# Nanobody mutations at a helical site on methylglyoxal synthase

The target is methylglyoxal synthase from Clostridioides difficile. Its site is a mostly helical surface, where glycines and hydrophobic side chains lie among polar and charged residues.

Target sequence: MNIALVAHDQMKNTMVGFCIGYESILKKYGLYATGTTGKRIMDETELNINRLASGPLGGDQQIGSLIVTQEIDLVIFLRDPLTSQAHETDIQALIRLCDVYHVPIATNLASAEIFIKALDRGELSWREVRKSKSQRI

Starting nanobody (VHH) sequence: EVQLVESGGGLVQPGGSLTLSCAASGSIANALILAWYRQAPGKKRELVAGILLTGGTFYMDSVKGRFTISRDNAKNSVYLQMNSLRAEDTAVYYCAALLDVGDELRRYWGQGTLVTVSS

Backbone model:
């Protein structure tokens, strides 16, 4: 099972804190992050992250592609809710893909904590059944 | 500038209880993480319990149900209640704070307090 970790610039420190607190869970899974976010996390943890392009260089599109191919099972996307952003259409597009492909997505720290704890309890195991059915089609 | 001072360590029998306290000089109210770490002789320092900015708590598996982390913002302090102590809980316990100061994360550590669980 693989997790995508995405943070807007103002939320990168928060993402790093999340990864520090939940490193013992996260290390059990494949991790993907945009290049800048991935670097920040690896600087502060012992996590191994598949670093994609930075957001401005197409990292969000790379994550979208992994969602479509069923290679991402959980998305954590920490966004700054207090500012109008040039990237708002990017998060909307990612949410739509998660809806279409039934990928759980957390858009704030509190939701991310709930989802990572649920993952650790095995509550996302239904995704393996879904992926097997999709591959038959 | 934050300084952290732990207290409450000591010698305790298996099955006993201790409460660790950590007093801060400087505000920790907005810390991204408040945590307790421990380090046994010859082992790596490990995260025992923490509180995120949201108020959400997390614990290492071996202490779940036995240890409780809490905070008191009015006293600028964080606590670790340790119940049902076992020999493997013997370690130096460190209070830690991770502060988001905008352009970096700043990490602060206490000096540590020794907890010995022995009969």
């Amino acid at each position: 099972m693989n997790i995508a970790l995405v943070a807007h610039d103002q939320m990168k420190n928060t993402m790093v804190g999340f990864c520090i607190g939940y490193e013992s869970i996260l290390k059990k899974y494949g991790l993907y992050a945009t290049g800048t976010t991935g670097k920040r996390i690896m600087d502060e943890t012992e996590l191994n992250i598949n670093r994609l392009a930075s957001g401005p260089l197409g990292g969000d599109q790379q994550i979208g592609s992994l969602i479509v191919t069923q290679e991402i099972d959980l998305v954590i996307f920490l966004r700054d809710p207090l500012t109008s952003q040039a990237h708002e259409t990017d998060i909307q597009a990612l949410i739509r893909l998660c809806d279409v492909y039934h990928v759980p997505i957390a858009t704030n720290l509190a939701s991310a904590e709930i989802f990572i704890k649920a993952l650790d309890r095995g509550e996302l195991s239904w995704r393996e059944v879904r992926k097997s059915k999709s591959q038959r089609i | 500038e934050v300084q952290l001072v732990e207290s409450g360590g000591g010698l305790v029998q298996p099955g006993g209880s201790l409460t660790l306290s950590c007093a801060a000089s400087g505000s920790i109210a907005n810390a991204l993480i408040l945590a307790w770490y421990r380090q046994a002789p010859g082992k790596k320092r490990e995260l025992v319990a923490g509180i995120l900015l949201t108020g959400g708590t997390f614990y290492m598996d071996s202490v779940k149900g036995r240890f409780t982390i809490s905070r008191d913002n009015a006293k600028n302090s964080v606590y670790l209640q340790m119940n049902s102590l076992r020999a493997e809980d013997t370690a130096v316990y460190y209070c830690a704070a991770l502060l988001d100061v905008g352009d970096e994360l700043r990490r602060y550590w206490g000096q540590g307090t020794l907890v010995t669980v022995s009969s």

One helical stretch of the target supplies N13, T14, V16, G17, F18, I20, G21 and Y22, followed by S24, I25 and K28. Another supplies L109, A110, E113, K117 and D120, while R40, E44 and the loop residue E46 complete the site. Numbering is sequential along each chain and follows no antibody convention.

All structures and outcomes here are computed predictions, and none has been measured. Each mutant is built on and compared with the parent sequence, meaning the best design so far.

## L32->I + D100->S

In the binder's CDR1, L32 rests against target T14 and G17. In CDR3, D100 lies against target N13 and hydrogen-bonds to it. Together, the mutations are predicted to boost binding slightly, and both enter the parent sequence.

I32 shifts onto target N13 and T14, and S100 keeps the hydrogen bond with a smaller, neutral side chain. Binder L53 now meets target L109, and binder D61 is no longer near the like-charged target D120, though binder G102 loses a backbone bond to N13. Serine may be less costly to shield from water than aspartate, but the two mutations' effects cannot be separated.

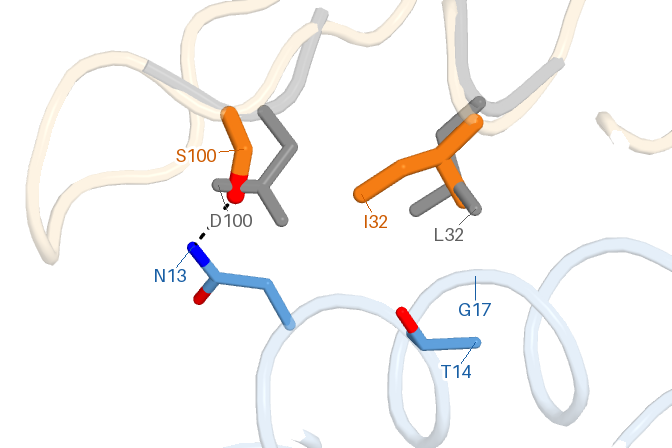
L32->I + D100->S beside target N13, T14 and G17, with old side chains gray, new ones orange and target residues blue. Only one of the repeated predictions is pictured each time, with dashes for its possible hydrogen bonds; a bond that most other predictions lack is treated as absent in the text.

## L53->I + F58->N + E104->S

In CDR2, L53 contacts target L109, and F58 covers target G21 and Y22. E104 in CDR3 has a backbone hydrogen bond with target N13. By the model, this mutant is slightly more likely to bind, so all three mutations carry forward.

N58 stays against Y22 and adds hydrogen bonds to target S24 and the G21 backbone. I53 only grazes L109, S104 keeps the backbone bond, and framework K64 gains a salt bridge to target D120. The new polar contacts may contribute, although no single mutation can take the credit.

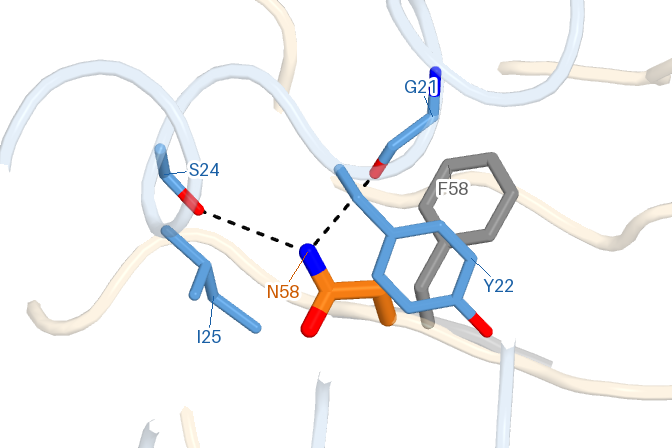
F58->N with target G21, Y22, S24 and I25.

## I32->L + L52->F + N58->F

Binder I32 touches target N13, T14 and G17, and L52 in CDR2 sits against target Y22, L109 and E113. Binder N58 contacts Y22 and bonds to target G21 and S24. Predicted binding is about the same, and the parent sequence stays.

F52 spreads over target G17, F18, Y22 and E113, but L32 retains only T14, and F58 packs without hydrogen bonds. The salt bridge from binder K64 also disappears. Gains and losses may be cancelling.

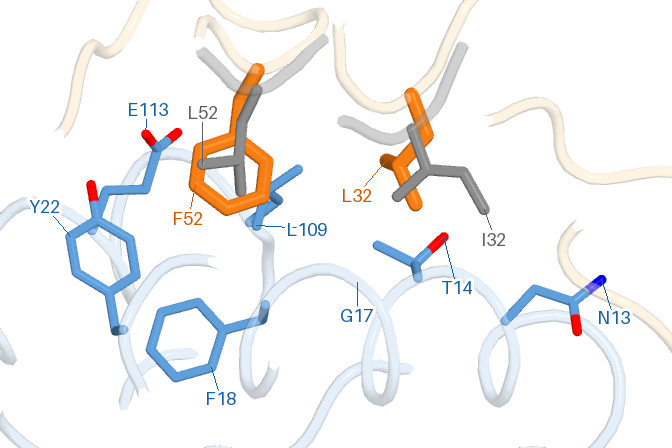
L52->F and I32->L among target N13, T14, G17, F18, Y22, L109 and E113.

## I33->L

I33 in CDR1 makes only glancing contact with target G17, I20 and G21. Leucine here is predicted to boost binding and joins the parent sequence.

L33 settles against I20 and G21, and binder L52 gains contact with target F18. The two side chains are the same size, but leucine branches farther from the backbone. That shape probably fits better beside I20, where the side-chain-free G21 leaves room on the helix.

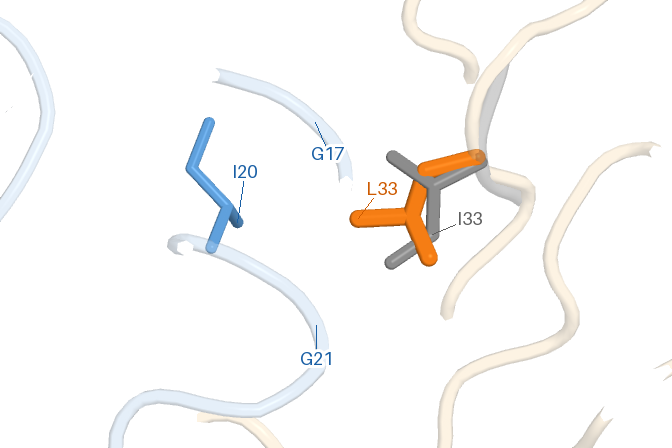
I33->L facing target G17, I20 and G21.

## S104->Q

Binder S104 meets target N13 through a backbone hydrogen bond. Glutamine is expected neither to help nor to hurt, so serine remains.

Q104 only brushes N13, and a salt bridge between framework K44 and target E46 is lost. Neither contact appears decisive.

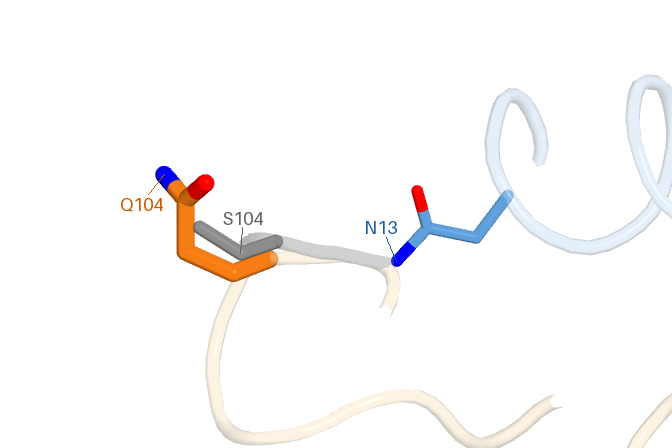
S104->Q next to target N13.

## L52->H + Y59->S

Binder L52 nestles among target F18, Y22, L109 and E113, while Y59, also in CDR2, just reaches target S24. The pair is predicted to diminish binding and is not kept.

H52 contacts F18, Y22, E113 and target G21 but leaves L109, and S59 remains marginal. In CDR3, D103 moves its backbone bond from target N13 to R40, and R107 loses its bond to the backbone of target E44. A polar imidazole may suit the largely hydrophobic patch poorly. Removing the tyrosine could also unsettle CDR2, so the cause remains uncertain.

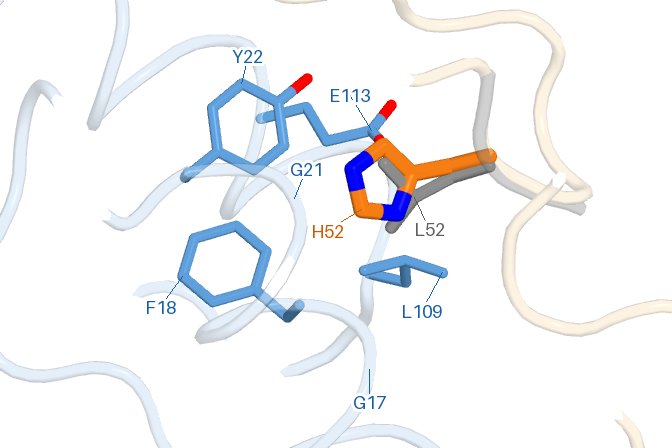
L52->H among target G17, F18, G21, Y22, L109 and E113.

## G56->L + T57->F

In CDR2, G56 skims target Y22 and E113, and T57 has a backbone hydrogen bond with target K117. These mutations are expected to hurt slightly, and the parent sequence is retained.

L56 gains packing against target A110 and E113, and F57 preserves the backbone bond. However, binder N58 loses its bond to target S24, binder I32 leaves target G17, and binder D103 releases target N13. Binder D61 also approaches target D120. The added bulk may nudge the nanobody into a slightly poorer fit.

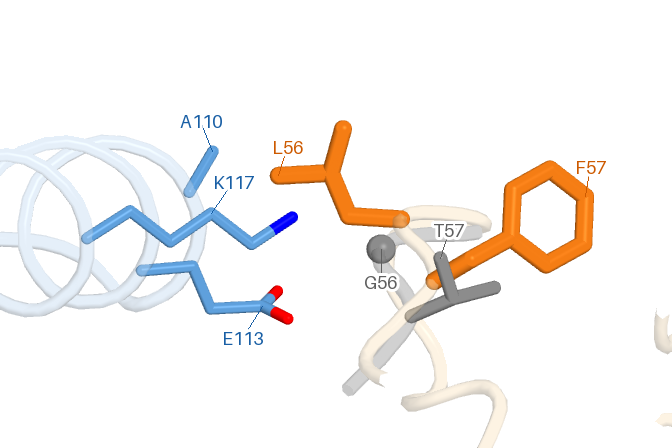
G56->L + T57->F beside target A110, E113 and K117.

## N58->H + S104->T

Binder N58 bonds to target G21 and S24 while resting on Y22, and binder S104 has its backbone bond with target N13. The model finds this mutant about as likely to bind as the parent sequence, which stands.

H58 keeps the S24 bond and Y22 contact, and trades the G21 bond for packing on target I25. T104 hardly reaches N13. Histidine seems an adequate substitute, perhaps because it can both pack and hydrogen-bond.

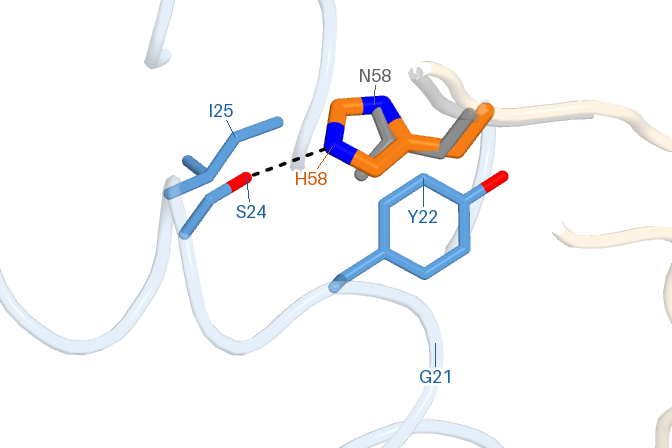
N58->H with target G21, Y22, S24 and I25.

## L33->I + T54->G + N58->M

Binder L33 lies on target I20 and G21. T54 in CDR2 contacts target L109 and A110 and hydrogen-bonds to E113, while binder N58 engages target G21, Y22 and S24. Binding is predicted to change little, and none of the mutations is adopted.

I33 and G54 make only faint contacts. M58 lies against G21 and Y22, and binder L52 reaches target G17. Given the earlier gain from leucine at 33, a penalty would be reasonable. The new packing may compensate, but the contacts do not clearly explain the tie.

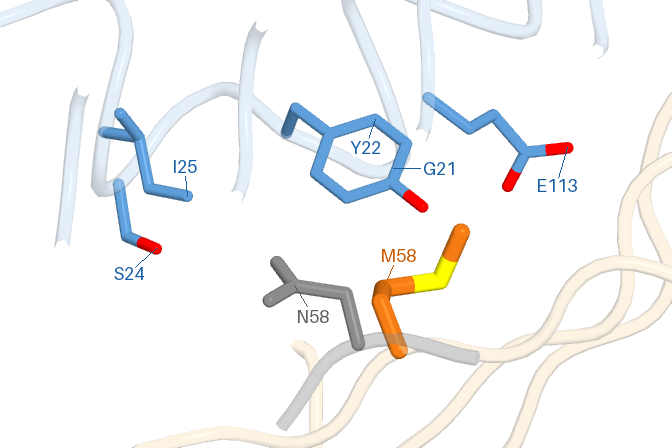
N58->M with target G21, Y22, S24, I25 and E113.

## I32->Y + N58->L

Binder I32 spans target N13, T14 and G17, and binder N58 holds its bonds to target G21 and S24. This mutant is no more or less likely to bind, by the model, and is set aside.

Y32 hydrogen-bonds to N13 and contacts N13 and T14, while L58 rests on target G21 and Y22. Binder L33 loses its packing on G21. The polar target residues beside position 32 apparently accommodate a large ring with a hydroxyl.

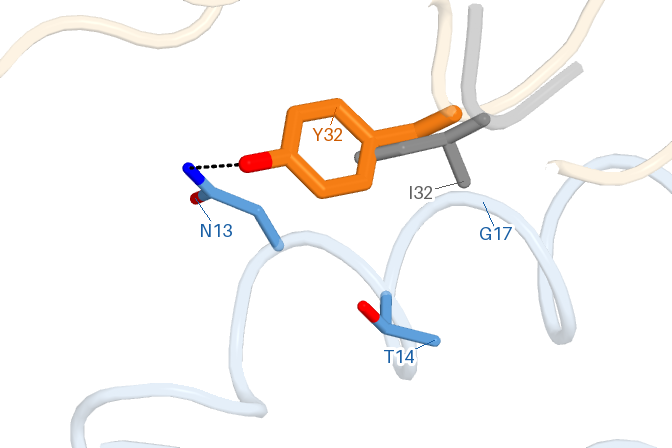
I32->Y beside target N13, T14 and G17.

## T54->I + D103->N + S104->N

Binder T54 touches target L109 and A110 and bonds to E113. Binder D103 and S104 both have backbone bonds with target N13. The combination is expected to make little difference and is not carried forward.

I54 packs against L109, A110 and E113 without the hydrogen bond. N104 keeps its backbone bond, whereas N103 only grazes target N13 and R40. The bond to E113 therefore looks replaceable.

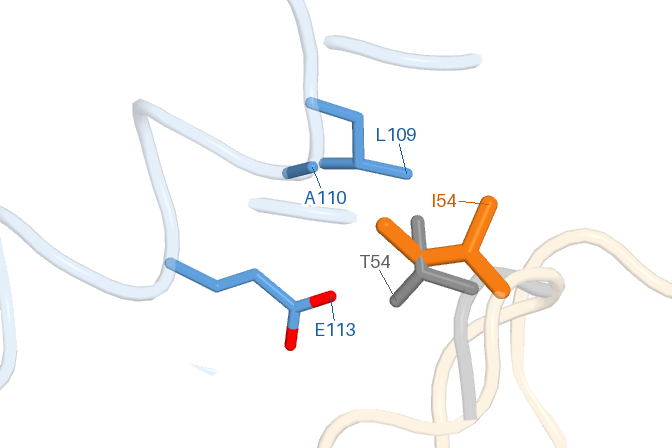
T54->I against target L109, A110 and E113.

## L52->F

Binder L52 contacts target F18, Y22, L109 and E113. Phenylalanine alone leaves predicted binding about level, so leucine stays.

F52 exchanges L109 for target G21, giving it the same partners that H52 has in the earlier mutant. Losing L109 is thus unlikely to explain that mutant's decline by itself. Histidine's polarity or the accompanying Y59->S is a more plausible cause.

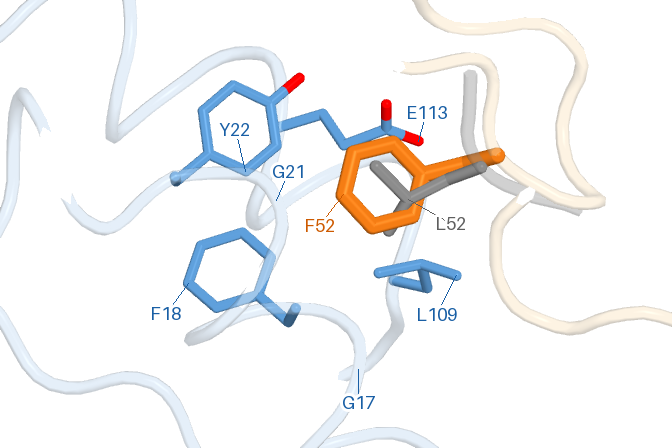
L52->F among target G17, F18, G21, Y22, L109 and E113.

## R107->K

R107 in CDR3 forms a salt bridge with target E44 and hydrogen-bonds to its backbone. Lysine is predicted to bind about equally well, and the parent sequence keeps arginine.

K107 preserves the salt bridge without the backbone bond, suggesting that either positive side chain serves here.

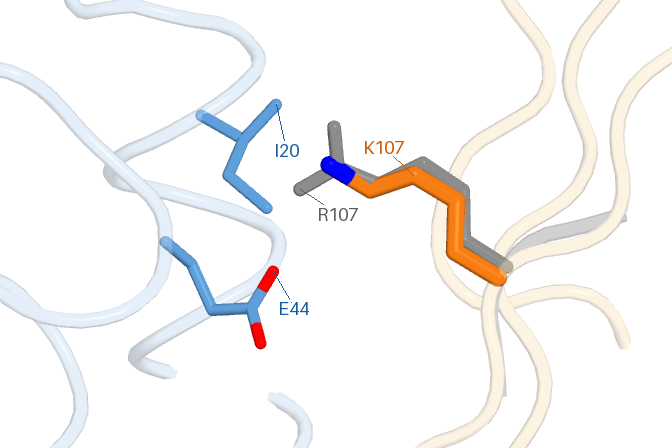
R107->K near target I20 and E44.

## T57->R

Binder T57 has a backbone hydrogen bond with target K117. Arginine is expected to have little effect and is not retained.

R57 makes the same bond and adds no contact of its own. An interaction through the backbone probably explains why the bond survives with threonine, phenylalanine and arginine alike.

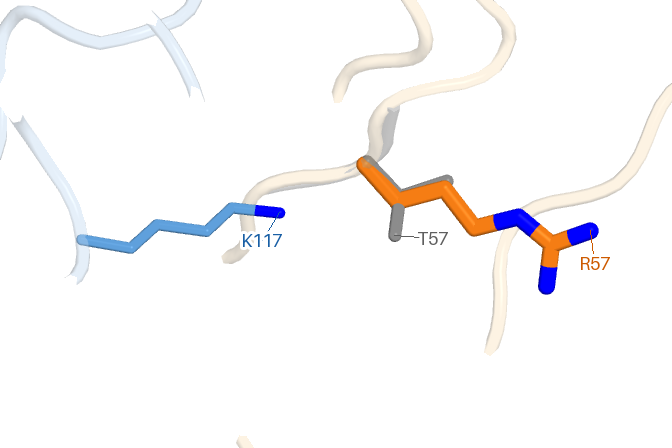
T57->R beside target K117.

## N58->V

Binder N58 rests on target Y22 and bonds to S24 and the G21 backbone. With valine, binding is about as likely, by the model, and asparagine stays.

V58 sits against G21 and Y22 with neither hydrogen bond, and binder D61 again nears target D120. This single mutation suggests that nonpolar packing can stand in for asparagine's bonds.

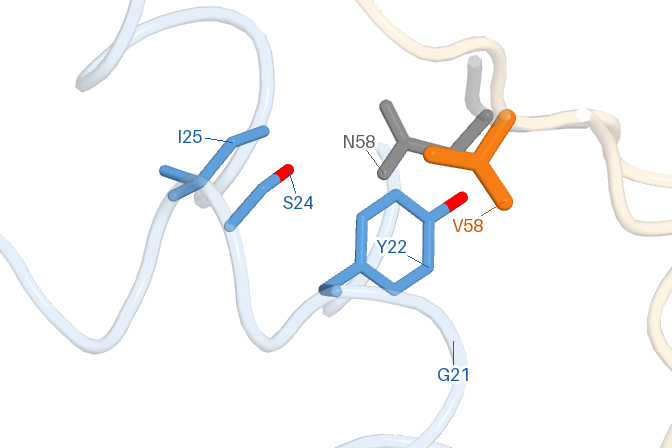
N58->V with target G21, Y22, S24 and I25.

## Final sequence and target preferences

The best design carries L32->I + I33->L + L53->I + F58->N + D100->S + E104->S. By the model, it is far more likely to bind than the start, and its interface is predicted with confidence.

Final sequence: EVQLVESGGGLVQPGGSLTLSCAASGSIANAILLAWYRQAPGKKRELVAGILITGGTNYMDSVKGRFTISRDNAKNSVYLQMNSLRAEDTAVYYCAALLSVGDSLRRYWGQGTLVTVSS

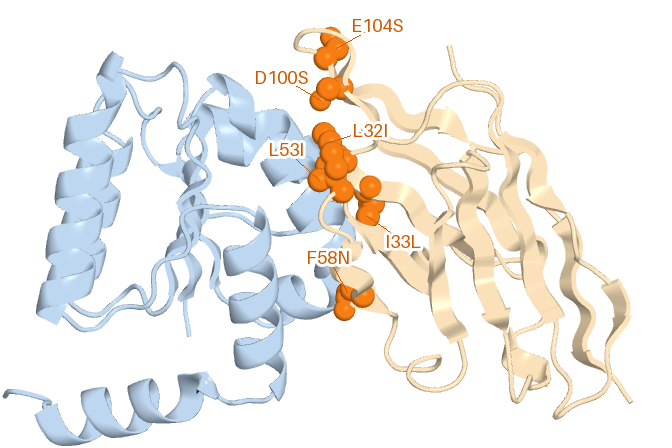
The whole final complex, with the target pale blue, the binder pale orange and side chains that differ from the start as orange spheres.

The predictions favor a closely fitted hydrophobic center. The clearest preference is leucine over isoleucine at binder 33, against target I20 and G21, the only gain isolated by a single mutation. Binder 52 suits leucine or phenylalanine against target F18 and Y22. Binder I32 covers target N13, T14 and G17, while binder L98 and L105, neither of them varied, cover target I20 and V16 respectively.

Around that center, the favored design meets target N13 with a small polar serine at binder 100 and with CDR3 backbone bonds. Arginine or lysine at binder 107 pairs with target E44. Framework K44 and K64 pair with target E46 and D120, though these bridges look dispensable. Binder 58 accepts polar or nonpolar side chains that maintain contact with target Y22, and binder 54 and 104 also appear tolerant.

The predictions argue against histidine at binder 52 combined with serine at 59 and, more mildly, against bulky residues at 56 and 57 together. Added local contact is not enough to improve predicted binding, and it should be weighed against what is lost elsewhere on the helical surface.